Side-chain changes in a nanobody against pyrimidine/purine nucleoside phosphorylase

The target is pyrimidine/purine nucleoside phosphorylase from Colwellia psychrerythraea.

Target sequence: MSEFKEVTVTKAASVYFDGKVTSRKVTFNDGSFKTLGIMMPGEYKFGTNEEELMEITAGECEILLAGATEWQNISDGQSFGVPANSSFEVRAKTLIDYCCTYIS

Starting nanobody sequence: EVQLVESGGGLVQPGGSLRLSCAASGGTVSSNEMGWFRQAPGKEREFVAAIVLDLEMMAYADSVKGRFTISADNSKNTAYLQMNSLKPEDTAVYYCAKRRELLGYDWGQGTLVTVSS

Every structure and binding outcome here is computed, and none is measured.

What happens when the starting nanobody, the first parent, takes Ala50 to Val and Met58 to Glu? Ala50 rests against target Phe17, while Met58 lies along target Lys45, their backbones hydrogen-bonded. Predicted binding is reduced, and the parent stays. The variant has no reliable modelled position, so the cause is uncertain, though branched valine may crowd Phe17.

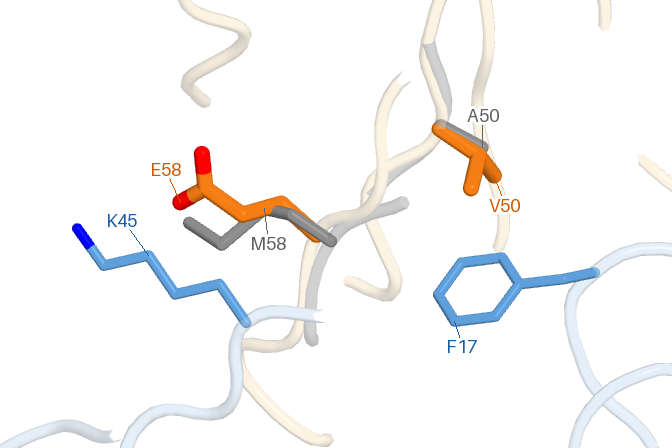
Ala50 to Val and Met58 to Glu are overlaid on the parent's pose near target Phe17 and Lys45, with old side chains gray, new ones orange and target residues blue. Only one of the repeated predictions is pictured each time, with dashes for its possible hydrogen bonds; the discussion ignores those that don't recur across predictions.

How does the nanobody fare with Glu56 to Gly and Arg99 to Asn? Glu56 pairs its backbone with target Gly47, and Arg99 forms a salt bridge with target Asp18. The variant is expected to be a weaker binder and is dropped. Its placement is uncertain; glycine may loosen the paired backbone, and asparagine cannot keep the salt bridge.

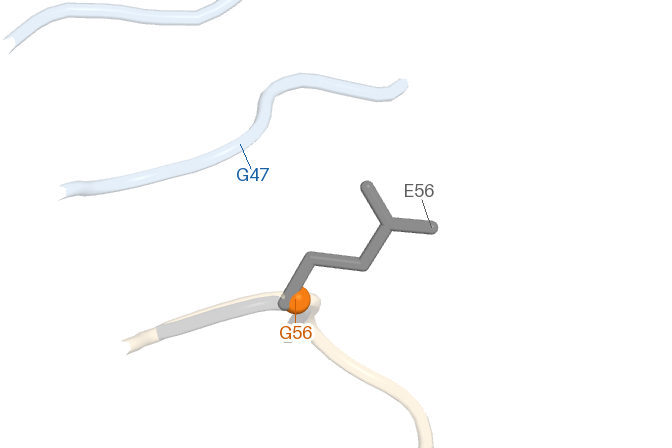
Glu56 to Gly is shown beside target Gly47.

What about Ala50 to Pro, against target Phe17, with Glu56 to Asp, at the backbone bond to target Gly47? Predicted binding is reduced, so neither is kept. No dependable complex emerges. Proline lacks a backbone NH and may distort its strand, but the shorter aspartate could also contribute.

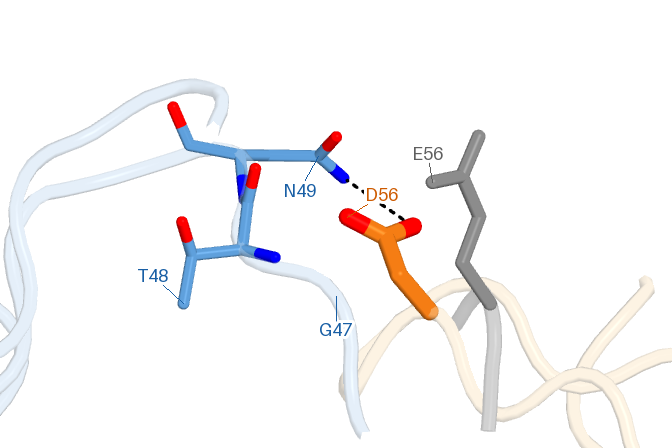
Glu56 to Asp is shown with target Gly47, Thr48 and Asn49.

What follows from Leu55 to Lys and Leu103 to Thr? Leu55 leans on target Tyr16, and Leu103 has no consistent target contact. Predicted binding is improved, and this variant becomes the parent. Lys55 still meets Tyr16, while Thr103 finds no regular partner. The contacts do not explain the gain, though replacing exposed leucines with polar residues may help.

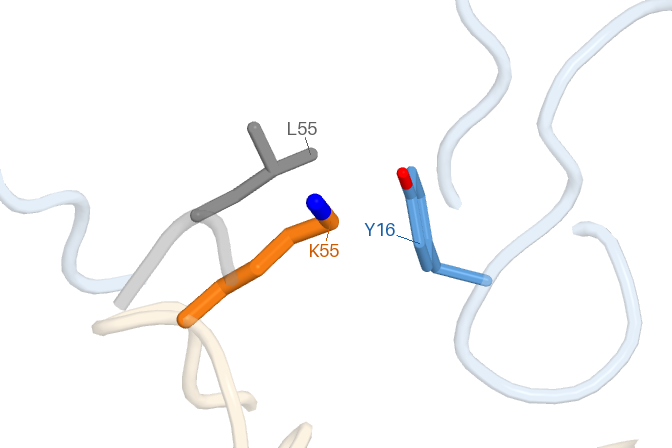
Leu55 to Lys is shown against target Tyr16.

What do Met58 to Glu and Gly104 to Leu do together? Met58 lies backbone to backbone with target Lys45, and Gly104 makes no lasting target contact. The result is expected to be a much stronger binder, and both changes carry forward. Glu58 keeps the old contacts, and Leu104 gains no steady ones. Nanobody Phe37 now meets target Asp18 and nanobody Phe47 meets target Phe17 and Lys20, although nanobody Arg99 loses its salt bridge. Glutamate may suit the positive Lys45, or leucine may reshape the CDR3 loop; their effects cannot be separated. In hindsight, Val50 is the likelier problem in the first round.

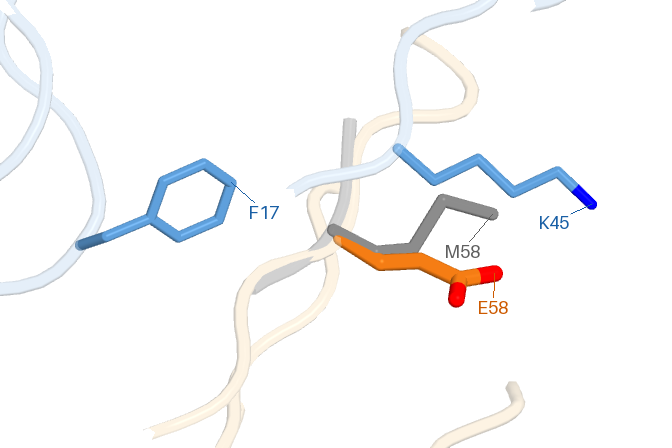
Met58 to Glu is shown with target Phe17 and Lys45.

How does this parent respond to Glu33 to Tyr and Thr103 to Asp? Glu33 touches target Phe17 and hydrogen-bonds to its backbone, while Thr103 now rests on target Asp18. Predicted binding is greatly reduced, and the parent stands. With no trustworthy pose, the reasons are tentative: tyrosine may be too bulky, and the two aspartates may repel.

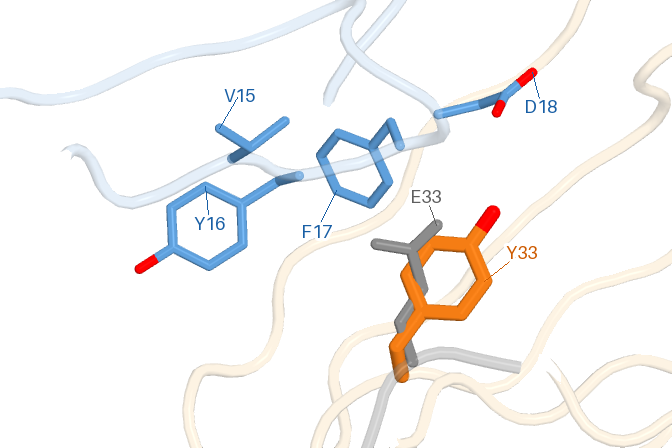
Glu33 to Tyr is shown with target Val15, Tyr16, Phe17 and Asp18.

What if the changes are Glu33 to Ala and Glu58 to Gln? These glutamates bond to the backbones of target Phe17 and Lys45, respectively. A much weaker binder is expected, and the pair is discarded. The variant cannot be placed reliably. Alanine has no side-chain hydrogen bond to offer and glutamine has no charge, and either loss could matter.

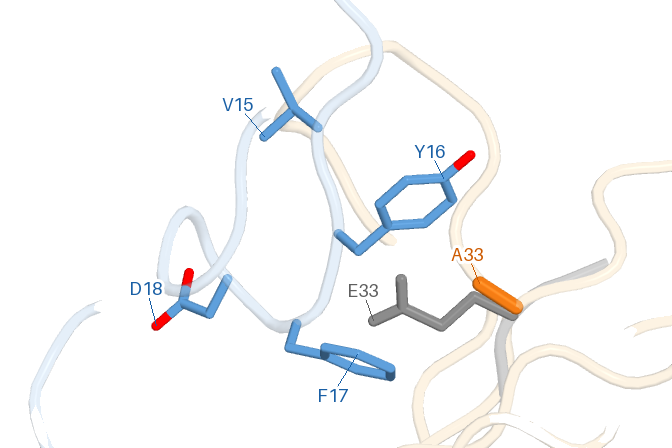
Glu33 to Ala is overlaid on the parent's pose near target Val15, Tyr16, Phe17 and Asp18.

What comes of Leu53 to Ser and Leu102 to Tyr? Leu53 has no regular target partner, whereas Leu102 sits against target Val15. Predicted binding is improved, making this the new parent. Tyr102 keeps the Val15 contact, and Ser53 remains without a partner. The ring may cover valine better, or serine may suit an exposed site.

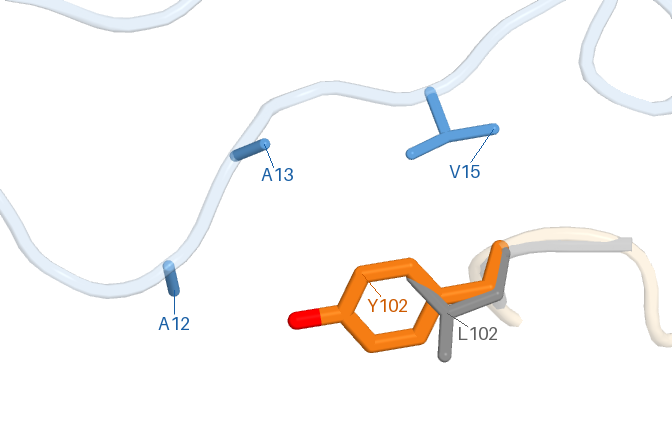
Leu102 to Tyr is shown with target Ala12, Ala13 and Val15.

How do Ala50 to Leu and Tyr105 to Ile fare? Ala50 touches target Phe17, and Tyr105 now lies against target Asp18, hydrogen-bonding to its backbone. Predicted binding is sharply reduced, so the parent stays. No convincing pose is found. Leucine may crowd Phe17, and isoleucine lacks tyrosine's reach and hydroxyl.

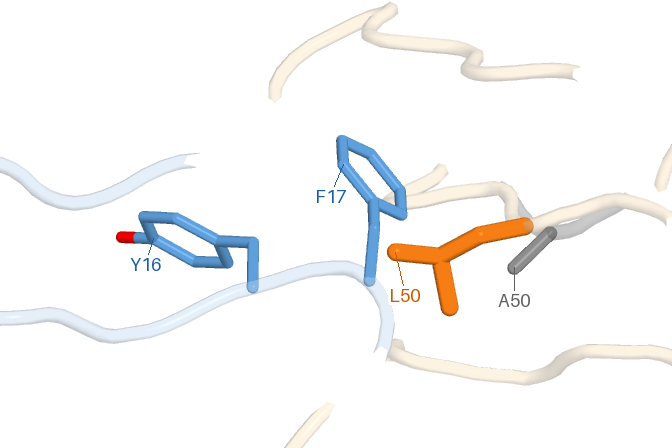
Ala50 to Leu is overlaid on the parent's pose near target Tyr16 and Phe17.

What is the effect of Lys55 to Glu and Arg99 to Ser? Lys55 rests on target Tyr16, and Arg99 now hydrogen-bonds to the backbone of target Val15. The variant is expected to be a weaker binder and is set aside. Glu55 keeps the Tyr16 contact and adds a hydrogen bond to it, but Ser99 has no steady hold on the target. Losing arginine's reach may outweigh the new bond.

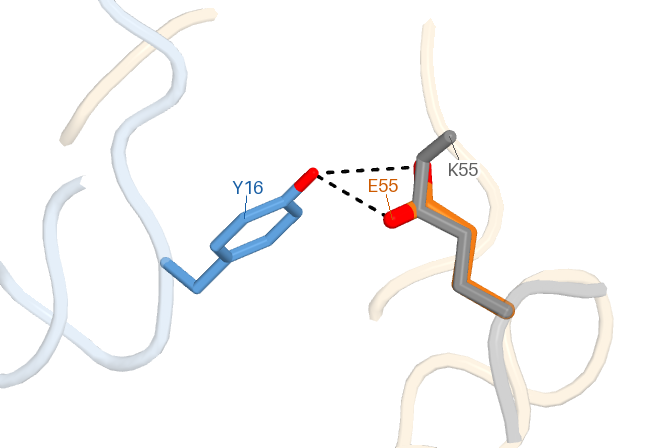
Lys55 to Glu is shown beside target Tyr16.

What happens with Ala59 to Ser and Tyr105 to Gly? Ala59 nestles against target Phe17 and Tyr44, while Tyr105 holds target Asp18. Predicted binding is greatly reduced, and neither change is retained. The modelled arrangement is unreliable. Serine may sit poorly against the two rings, and glycine removes tyrosine's whole side chain.

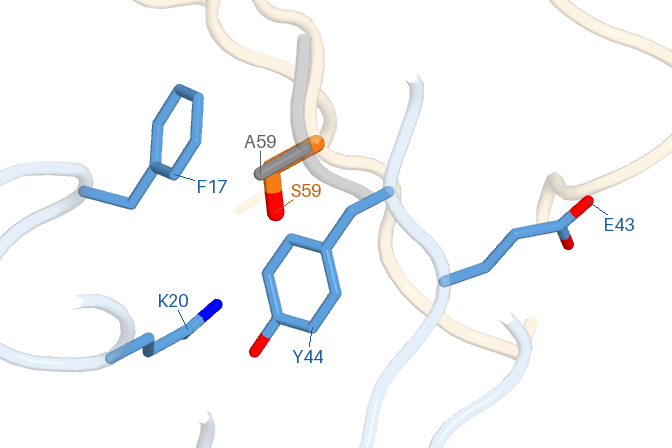
Ala59 to Ser is shown with target Phe17, Lys20, Glu43 and Tyr44.

Where do Tyr102 to Ile and Tyr105 to Phe lead? The first tyrosine covers target Val15, and the second bonds to the backbone of target Asp18. A far weaker binder is expected, leaving the parent in place. No clear pose emerges. Phenylalanine lacks only the hydroxyl, which suggests that this group matters, but Ile102 may share the responsibility.

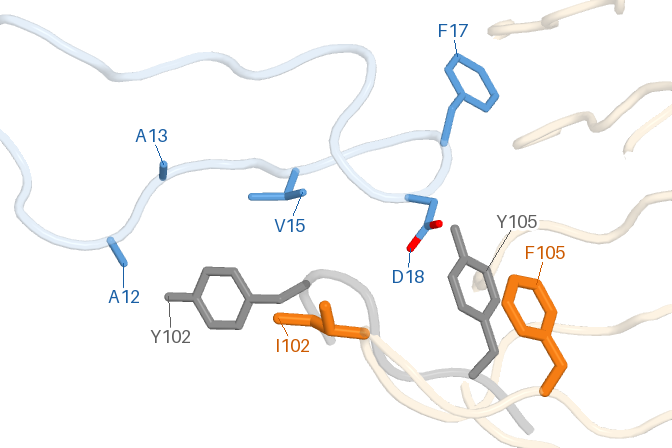
Tyr102 to Ile and Tyr105 to Phe are shown with target Ala12, Ala13, Val15, Phe17 and Asp18.

What about Glu58 to Gln, alongside target Lys45, with Tyr105 to Asp, at the contact with target Asp18? Predicted binding is strongly reduced, and the pair is dropped. Gln58 preserves its contacts, but Asp105 disengages. Nanobody Phe37, Phe47 and Arg99 also lose target Asp18, Phe17 and Val15, respectively. A short acid near Asp18 plausibly unsettles this patch, though the charge lost at position 58 may count too.

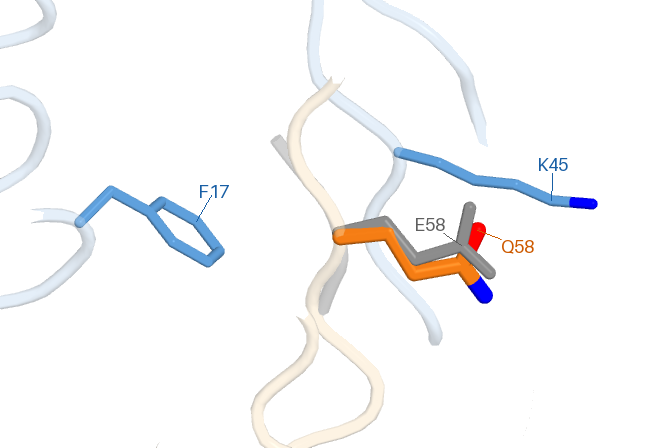
Glu58 to Gln is shown with target Phe17 and Lys45.

How does the parent take Ile51 to Val and Val52 to Pro? Ile51 only grazes target Phe17, whereas Val52 presses against it. The variant is expected to be a much weaker binder and is discarded. Its position on the target is uncertain. Proline is the likelier cause, since it may distort the strand beside Phe17.

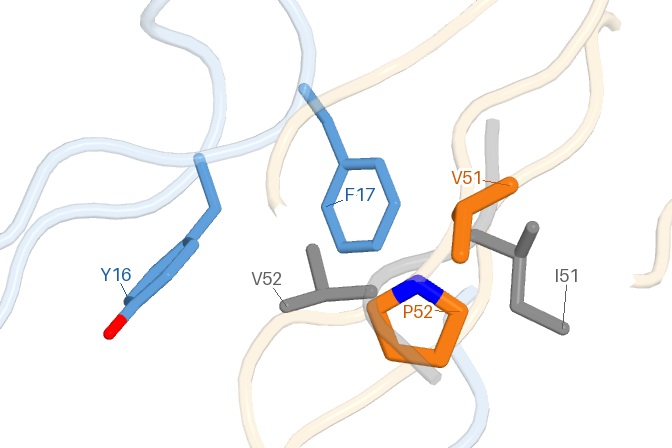
Ile51 to Val and Val52 to Pro are shown with target Tyr16 and Phe17.

What results from Arg99 to Tyr and Tyr102 to Asn? Both old residues meet target Val15, the arginine through a hydrogen bond to its backbone. Predicted binding is greatly reduced, so the parent remains. Neither new residue holds a steady contact, and nanobody Phe37 and Phe47 lose theirs with target Asp18, Phe17 and Lys20. The grip on Val15 may help seat the neighboring framework.

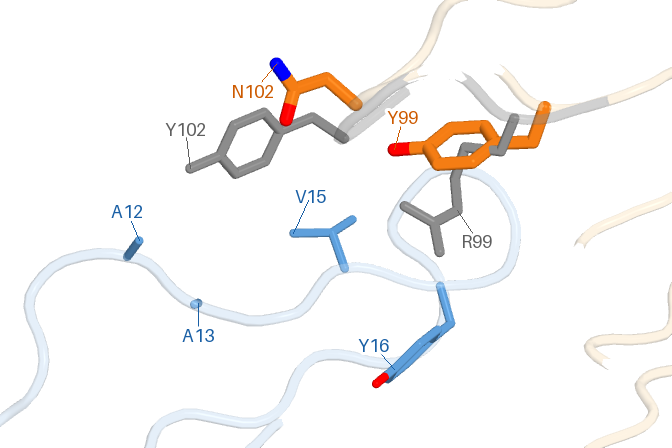
Arg99 to Tyr and Tyr102 to Asn are shown with target Ala12, Ala13, Val15 and Tyr16.

What do Glu58 to Leu and Thr103 to Leu bring? Glu58 pairs with target Lys45, and Thr103 touches target Asp18. Predicted binding is reduced, and neither is kept. Both leucines retain those contacts, and Asp18 gains packing from nanobody Phe47 while losing it from nanobody Tyr105. Nonpolar side chains may suit these charged neighbors less well.

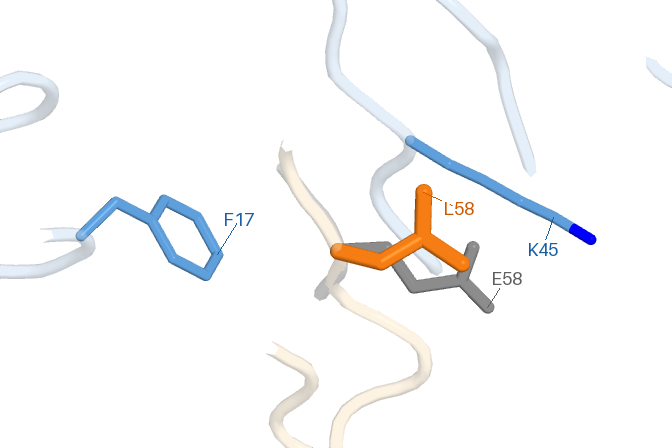
Glu58 to Leu is shown with target Phe17 and Lys45.

The best design is the parent made in the eighth round, which is expected to be a much stronger binder than the start. It carries Leu53 to Ser, Leu55 to Lys, Met58 to Glu, Leu102 to Tyr, Leu103 to Thr and Gly104 to Leu.

Final nanobody sequence: EVQLVESGGGLVQPGGSLRLSCAASGGTVSSNEMGWFRQAPGKEREFVAAIVSDKEMEAYADSVKGRFTISADNSKNTAYLQMNSLKPEDTAVYYCAKRREYTLYDWGQGTLVTVSS

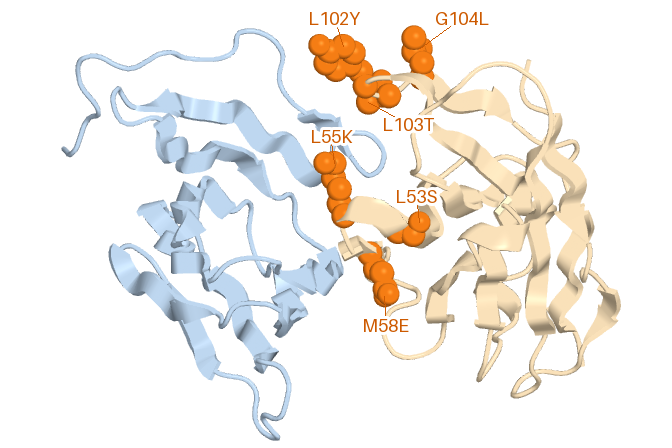
The whole final complex is shown with the target pale blue, the nanobody pale orange and the side chains that differ from the start as orange spheres.

The predictions favor a binder that encloses target Phe17, using small alanines at 50 and 59, hydrophobic Phe47, Val52 and Met57, and a hydrogen bond from Glu33. Nanobody Glu56, Glu58 and Tyr60 pair their backbones with the target strand at Gly47, Lys45 and Glu43, and an acid appears preferable at 58. Nanobody Lys55 rests on target Tyr16. In CDR3, the predictions favor long Arg99 and aromatic Tyr102 at target Val15, with uncharged, polar Thr103 and Tyr105 at target Asp18, supported by framework Phe37.

They disfavor extra bulk at nanobody position 50, proline at 50 or 52, acids facing target Asp18, and replacement of nanobody Glu33, Arg99 or Tyr105. Because every round pairs two changes, these preferences for individual positions remain inferences.